The target is a SAM-dependent methyltransferase from a Marinilabiliales bacterium. Its site is a largely helical patch of surface, approached here by a nanobody (VHH).

Target sequence: MSTHSSRENHWNKIYNTKDTTKVSWFQENPSIALELLGKFDIAKTSKIIDVGGGDSRLIDKLIELDYQDVTVLDISRSAINKSRIRLGDDAKKVEWLVVDAAKFKPSTKYDFWYDRAAFHFLTDDDEIDYYINNLNNNITKGGMLILATFSIEGPDQCSGLNIKQYSEKSLNEKLKKHFTKEECFYHDHITPSGGKQNFIYCCFRKK

Starting nanobody sequence: EVQLVESGGGLVQAGGSLRLSCVASGIITDETFMAWYRQPPGNERDWVATIWEDLTGYADSVKGRFTVSRDNAKNTLYLQMNSLEPEDTATYYCWDDEEDIWGQGTLVTVSS

The predicted pose of the binder on its target:
């Protein structure tokens, strides 16, 4: 009865009680995401989804750069509403989905699927398999998937919750049936408090 | 059925003030994301102000002159409009995000 409610309640509490510029996952400038959009020549008319992007600044940049078909998905209504308040009238340009990624039922396919630090909160194999099935079925042929998770060298918890760390090999094993790995690289995210979190970014193209 | 009913519109001279009210038939709380829009004669509906929790947002054209607030005990959203200008002439609508419903609107006419 409250399984998704527990995860939802956790994230809503965080976004209702904390200055979101000070949470460990905050990025004032999401430069890697923007660089990858350019690198893979993602058209302004491409259908883009940012999974776990609730109060992320990525949506602000996507609107500024005139990307025309952007969806932001987050389990936290509070995170999404912070972005909607910040964006003002521009918020109407975005499709906002308040849903648990582990229960998301896409109505369409996406050309660019970006997930930074949402997938790795899925630690139950059934939830992971469900998410992977969505990737397999709901990214267009030739579309791009970007997964950014804590690496094997990174933390194994975030916000008091367990996460699942990944390597290039372990991500590829989950995705190779329907995706071709284009590139993987590591990046240290520097938290607002000065701590380091090692991420792996893996870029996949849908077969 | 959930309804929103706006009131408080009318004819006011430039420089004047009005307070609009929007009464909801359902319960509203701090967590209810609500907004005011306006539709000038012959034009499309424009966003005016939004409120959620302790956060508010305003269109540039009304910043500093309009204030959105709510009284949850009365299920009422307010728009305090000060320093009104003829360009503020419009039908003003209340919107409830959760129900995706609009009120019937209340007409504000600002004369010089």
């Amino acid at each position: 009865m409250s399984t998704h409610s527990s995860r939802e309640n956790h994230w809503n509490k965080i976004y209702n009680t904390k200055d979101t510029t000070k949470v460990s996952w905050f990025q004032e400038n999401p430069s890697i995401a923007l660089e990858l959009l350019g690198k893979f020549d993602i058209a302004k008319t491409s259908k883009i989804i940012d999974v776990g992007g609730g109060d992320s600044r990525l949506i602000d940049k996507l609107i500024e750069l005139d990307y025309q078909d952007v969806t932001v998905l987050d389990i936290s209504r509070s995170a999404i509403n912070k972005s909607r308040i910040r964006l003002g009238d521009d918020a109407k340009k975005v499709e906002w989905l308040v849903v648990d990624a582990a229960k998301f039922k896409p109505s369409t396919k996406y050309d660019f699927w970006y997930d930074r630090a949402a997938f790795h909160f899925l630690t139950d194999d059934d939830e992971i398999d469900y998410y992977i099935n969505n990737l397999n079925n709901n990214i267009t042929k030739g579309g791009m998937l970007i997964l950014a998770t804590f690496s094997i060298e990174g933390p194994d918890q975030c916000s008091g919750l367990n996460i699942k760390q990944y390597s290039e090999k372990s991500l590829n094993e989950k995705l190779k049936k329907h995706f071709t790995k284009e590139e993987c690289f590591y990046h240290d995210h520097i938290t607002p408090s000065g701590g380091k979190q090692n991420f792996i970014y893996c870029c996949f193209r849908k077969k | 059925e959930v309804q929103l009913v706006e009131s408080g519109g009318g004819l006011v001279q430039a420089g004047g003030s009005l307070r609009l009210s929007c009464v909801a038939s359902g319960i509203i709380t701090d967590e209810t994301f609500m907004a005011w829009y306006r539709q000038p004669p012959g034009n499309e509906r424009d966003w005016v102000a939004t409120i959620w929790e302790d956060l508010t947002g305003y269109a540039d054209s009304v910043k500093g002159r309009f204030t959105v607030s709510r009284d949850n005990a009365k299920n009422t959203l307010y728009l305090q409009m000060n320093s009104l200008e003829p360009e503020d002439t419009a039908t003003y609508y209340c919107w409830d995000d959760e129900e995706d419903i609009w009120g019937q609107g209340t007409l504000v006419t600002v004369s010089s």

Every structure and binding effect described here is computed from modelled interfaces, not measured. Residues are numbered sequentially along each chain, without an antibody numbering scheme.

The starting nanobody covers the target's helical residues S78, N81, K82, R84, I85 and D89, together with G88 in a loop. Target I85 is the hydrophobic centre of this otherwise mostly polar patch. From CDR1 of the binder, F33 lies against target N81, R84 and I85. From CDR2, W52 spans target S78, N81, K82 and I85, while T50 and L55 close in on the same isoleucine. The binder's framework residue W47 rests on target G88 and D89, and D97 in CDR3 forms a salt bridge with target R84. All swaps are in the binder, and each mutant is built from and compared with the best design so far.

The first swap, L55→Q in CDR2, is predicted to be harmful. Leucine makes a nonpolar contact with target I85, and with glutamine the nanobody has no reliably modelled position on the target. An amide is probably a poor partner for isoleucine, which offers no hydrogen bonds to replace those given up with water.

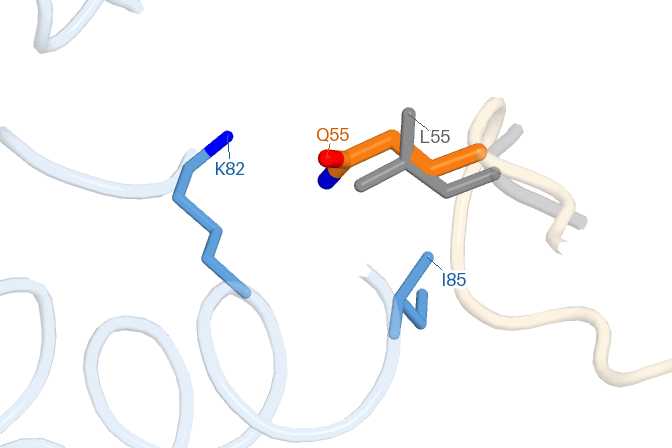
L55→Q is shown near target K82 and I85, with the old side chain in gray, the new one in orange and the target residues in blue. Dashes in these pictures mark polar contacts in a single prediction; the text counts only contacts that most of the models share.

D100→N, in CDR3, is predicted to be harmless, with no clear gain. Neither aspartate nor asparagine keeps a steady contact with the target, which may be why removing the charge matters so little. The starting design remains the best design so far.

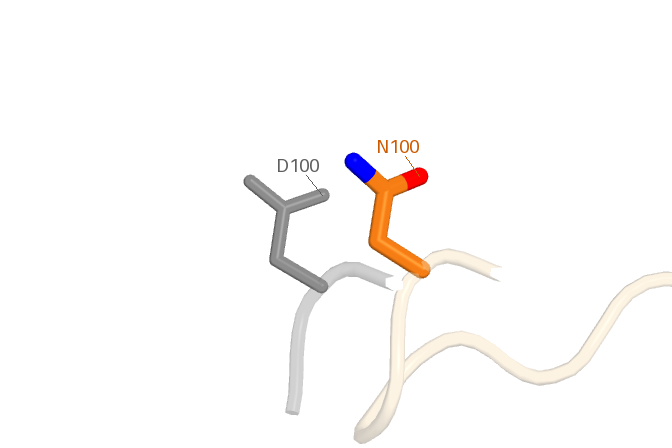
D100→N is shown with no target residue close enough to be drawn.

Also in CDR3, D97→Q brings a predicted loss. The aspartate pairs with the positive guanidinium of target R84, whereas the glutamine mutant cannot be placed with confidence. A neutral amide can form hydrogen bonds but not a salt bridge, so the missing charge is a plausible cause, though the side chain also grows longer.

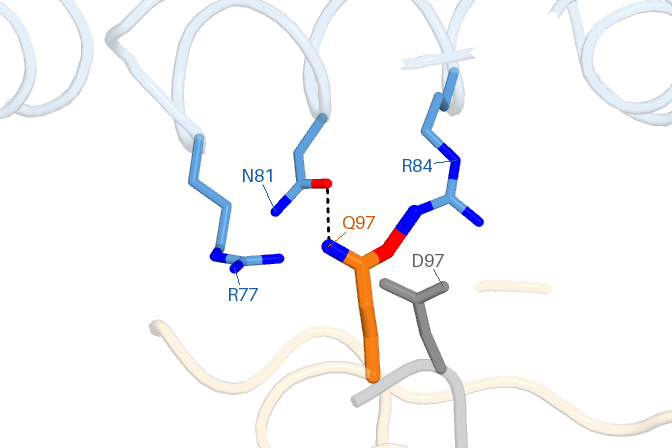
D97→Q appears beside target R77, N81 and R84.

The CDR2 swap W52→Q is predicted to be harmful. Tryptophan lays its indole across target S78, N81, K82 and I85, on successive turns of a helix, and without it the modelled complex is uncertain. Glutamine presumably lacks the broad, flat surface needed to cover that stretch.

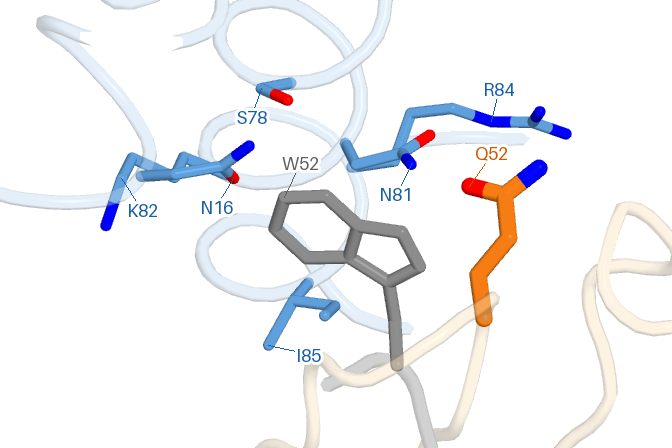
W52→Q is drawn with target N16, S78, N81, K82, R84 and I85.

For the double mutant F33→R/T56→F, the result is a predicted loss. Beforehand, F33 sits against target N81, R84 and I85, while T56 only grazes I85; afterwards, no dependable arrangement emerges. Arginine at position 33 would bring a positive charge near target R84, and phenylalanine adds considerable bulk at 56. Either could be responsible, and this mutant cannot separate them.

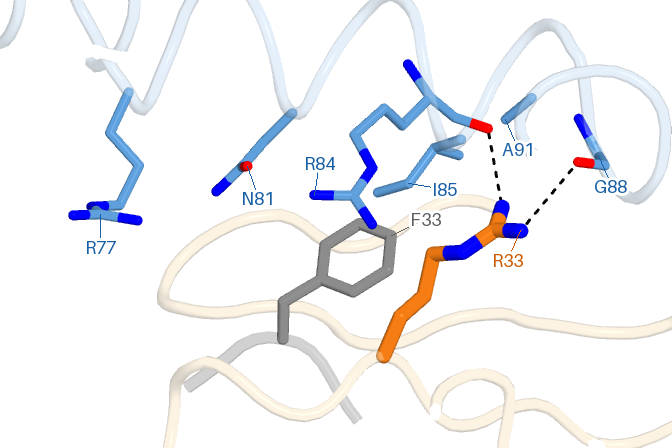
The F33→R swap of the double mutant is shown with target R77, N81, R84, I85, G88 and A91.

T32→N, in CDR1, is predicted to be helpful. Neither residue touches the target consistently, so the contacts do not explain the gain. An effect on the loop that presents the neighbouring F33 is conceivable, but is only conjecture. This mutant becomes the best design so far, and N32 is carried forward.

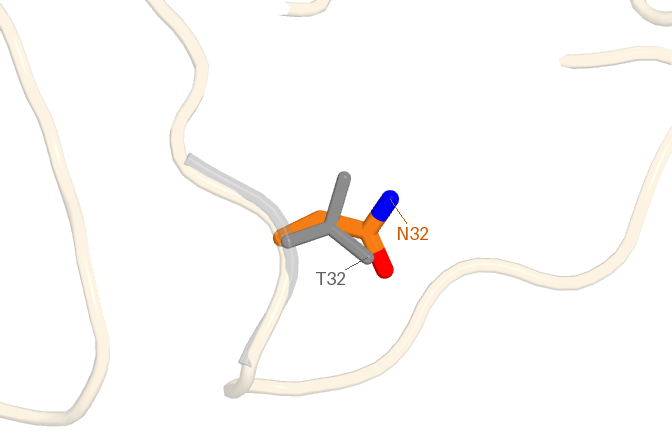
T32→N is shown without target residues, none being near enough to draw.

With T50→I in CDR2 comes a large predicted loss. Threonine sits against target I85, and the isoleucine mutant has no well-defined fit. Pairing one isoleucine with another looks attractive, but the swap replaces a hydroxyl with a larger ethyl group. There may be too little room among the side chains already gathered there, or the hydroxyl may help to hold the binder's local structure.

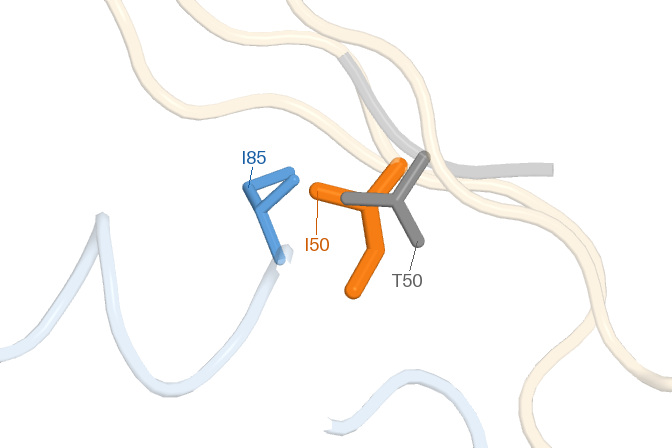
T50→I is seen next to target I85.

W52→I is predicted to be harmful. The indole's contacts along the target helix, from S78 to I85, give way to an uncertain placement. Since both polar glutamine and nonpolar isoleucine fall short here, hydrophobicity alone seems insufficient, and the size and shape of the ring system probably matter.

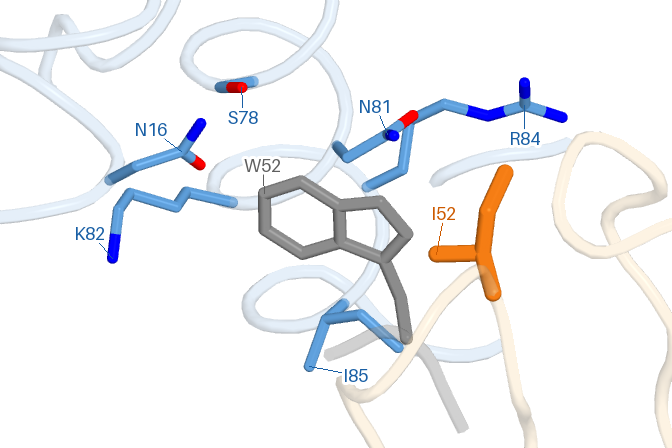
W52→I appears with target N16, S78, N81, K82, R84 and I85.

In CDR1, F33→G is predicted to be very harmful. The swap deletes the ring that lies on target N81, R84 and I85, and no convincing complex is modelled. Glycine would leave a gap in the middle of the interface and could also loosen the loop's backbone.

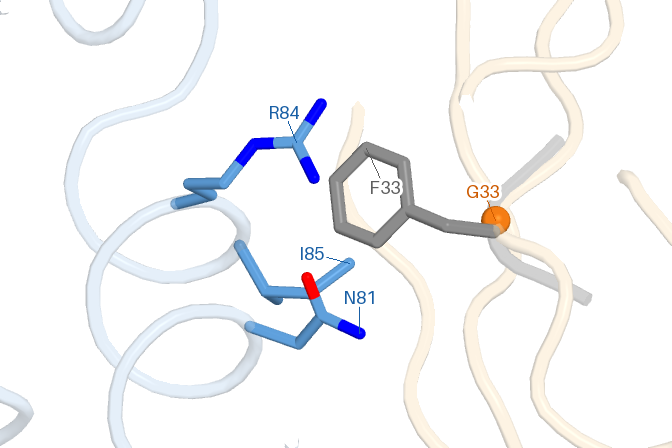
The F33→G mutant is laid onto the earlier design's pose, with target N81, R84 and I85 drawn.

D97→E gives a predicted loss. Glutamate retains the charge that aspartate uses to pair with target R84, yet the mutant's position on the target is unresolved. Glutamate and glutamine both reach one methylene further than aspartate, and both do worse. This suggests that the salt bridge depends on geometry, and that a negative charge is not enough.

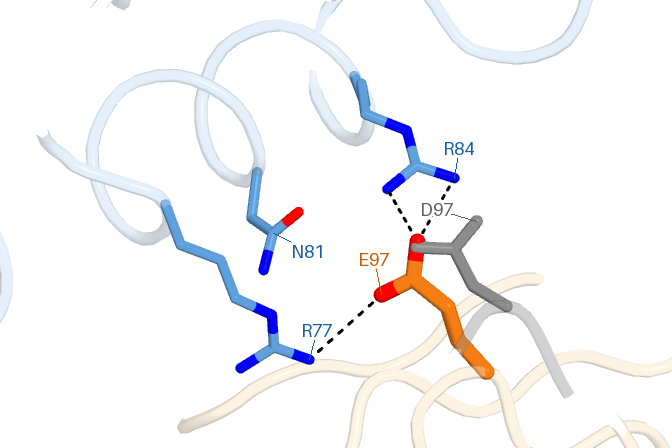
D97→E is shown alongside target R77, N81 and R84.

The CDR2 swap G57→K gives a predicted gain. Glycine only brushes target I85, whereas lysine lies against it and donates a hydrogen bond to the backbone of target R86. Binder W52 loses its own contact with I85 in this model, but the balance is still favorable. Lysine plausibly suits the position because it combines a nonpolar stem with a charged tip on a long, flexible reach. K57 joins N32 in the best design so far.

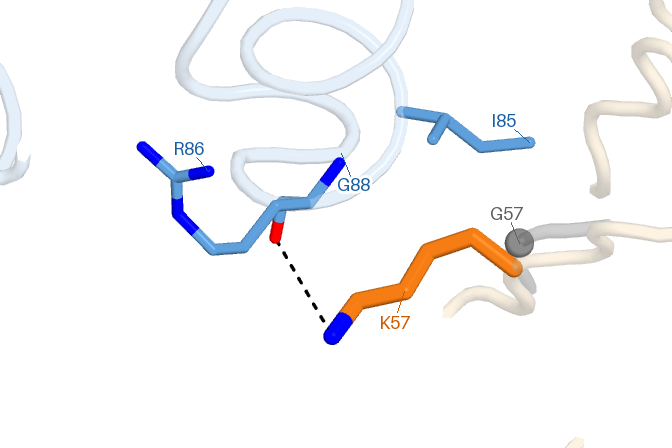
G57→K is drawn with target I85, R86 and G88.

F33→Y is predicted to be harmful. Tyrosine preserves the ring's contacts with target N81, R84 and I85 and adds a hydrogen bond to the backbone of I85, so the contacts alone do not account for the loss. Taking the hydroxyl out of water, or making room for it, may cost more than the new bond returns.

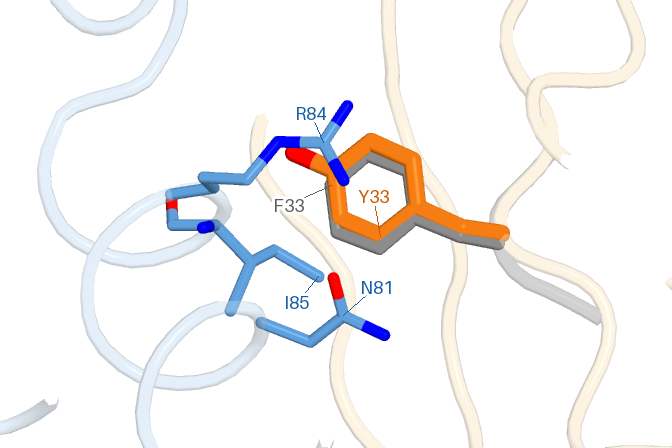
F33→Y is seen against target N81, R84 and I85.

The swap K57→Q leads to a large predicted loss. Glutamine still touches target I85, but the hydrogen bond to the backbone of target R86 disappears, along with the positive charge. Contact with the isoleucine therefore seems to be only part of what lysine supplies, and its reach or charged tip may provide the rest.

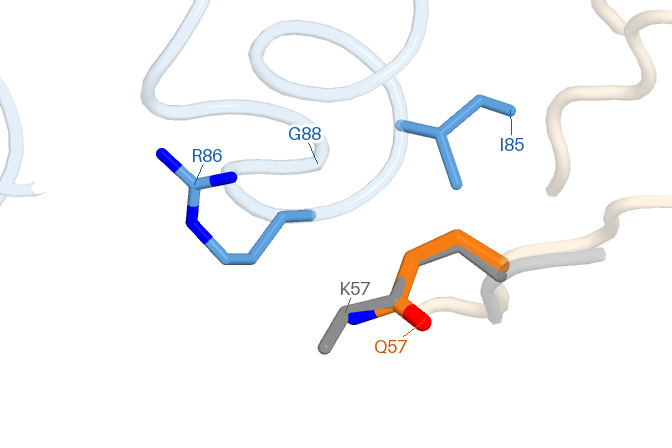
K57→Q appears near target I85, R86 and G88.

Together, E53→Q/D100→N are predicted to be helpful. In CDR2, glutamate 53 hardly reaches target N16, whereas glutamine forms a hydrogen bond with it. An amide can both donate and accept, making it a versatile partner for asparagine. Position 100 still has no lasting target contact, and D100→N alone made little difference in the starting design. That points toward Q53, although E53→Q is not tested alone and the removal of two negative charges could act jointly. Both swaps pass into the best design so far.

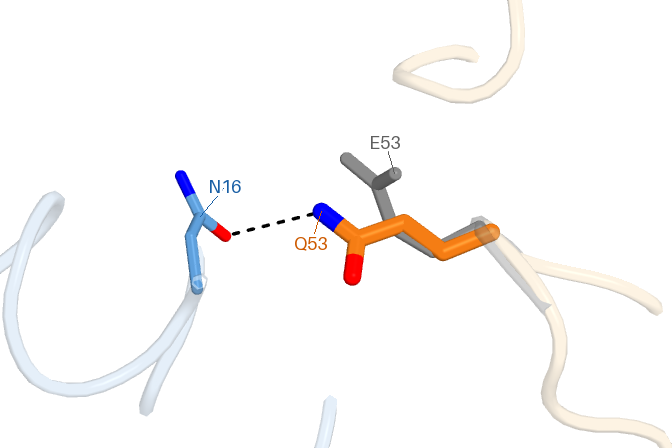
The E53→Q swap of the double mutant is shown with target N16.

F33→W is predicted to be very harmful. Phenylalanine fits against target N81, R84 and I85, but with tryptophan the nanobody cannot be positioned reliably. The double ring is probably too large for the space. Taken with the glycine and tyrosine mutants, this suggests a spot closely matched to a plain phenyl ring.

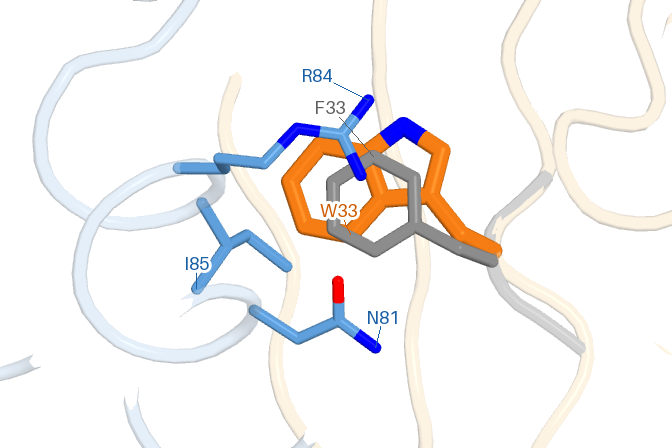
F33→W is drawn beside target N81, R84 and I85.

For K57→A, the outcome is a predicted loss. Both residues touch target I85, and in the best design so far the lysine no longer shows its hydrogen bond to target R86. That bond therefore cannot explain the difference. Alanine's smaller surface or lack of charge might, though the contacts do not settle the matter.

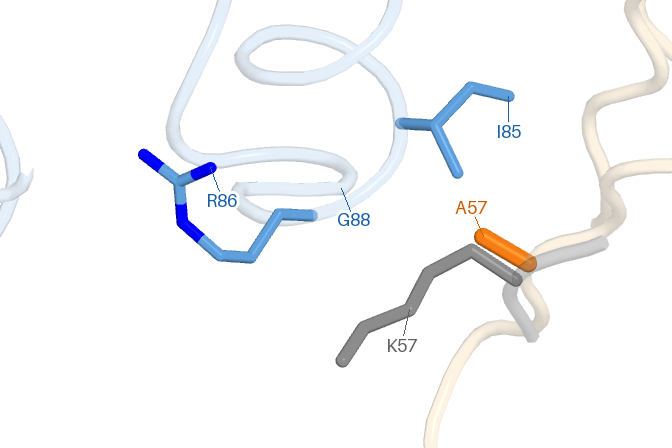
K57→A is shown with target I85, R86 and G88.

The charge reversal K57→E is predicted to be harmful. Glutamate, like lysine, lies against target I85, so the contacts again offer no direct explanation. Glutamine, alanine and glutamate all keep this contact and all do worse than lysine. A preference for a long, positively charged side chain would fit all three, perhaps because target backbone carbonyls lie nearby.

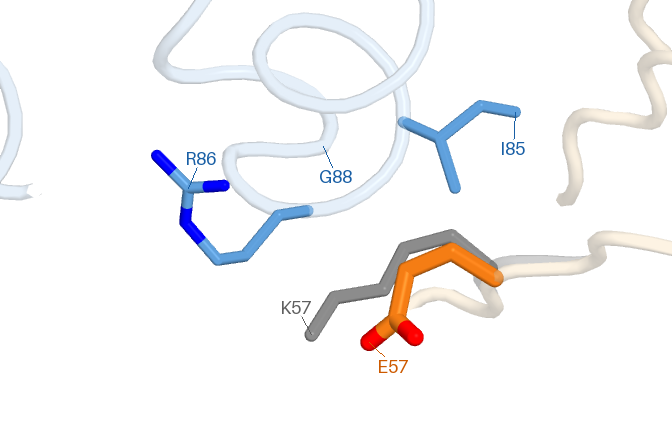
K57→E is seen alongside target I85, R86 and G88.

The best design overall carries T32→N/E53→Q/G57→K/D100→N. It represents a large predicted gain over the start, with an interface modelled at moderate confidence. Binder F33, W47, T50, W52, L55 and D97 all make their original contacts, including that of W52 with target I85. In addition, Q53 forms a hydrogen bond with target N16, and K57 rests on target I85.

Final nanobody sequence: EVQLVESGGGLVQAGGSLRLSCVASGIITDENFMAWYRQPPGNERDWVATIWQDLTKYADSVKGRFTVSRDNAKNTLYLQMNSLEPEDTATYYCWDDEENIWGQGTLVTVSS

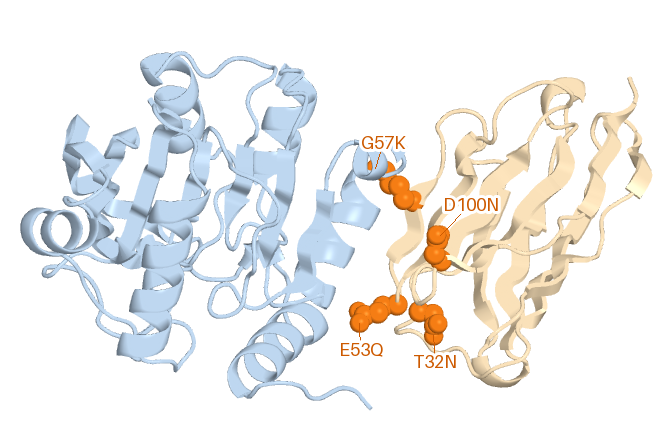
The whole final complex is shown with the target in pale blue, the binder in pale orange and the side chains that differ from the start as orange spheres.

The predictions favor a binder that fits closely around target I85 and the helix that carries it. That means a plain phenyl ring at binder position 33, a small threonine at 50, a broad tryptophan at 52 and a nonpolar leucine at 55. Framework W47 covers target G88 and D89, although no swap tests its importance. Around this core, they favor a short acidic side chain at 97 to pair with target R84, and a lysine at 57. Glutamine at 53, facing target N16, is favored in company with asparagine at 100, and asparagine at 32 helps for reasons the contacts do not reveal.

The changes to avoid, on these predictions, are removing or enlarging the ring at 33, adding bulk at 50, shrinking 52, putting an amide at 55, lengthening 97, and trading the lysine at 57 for a neutral or acidic residue. Against this target, the predicted gains come from keeping the core intact and adjusting the positions around it.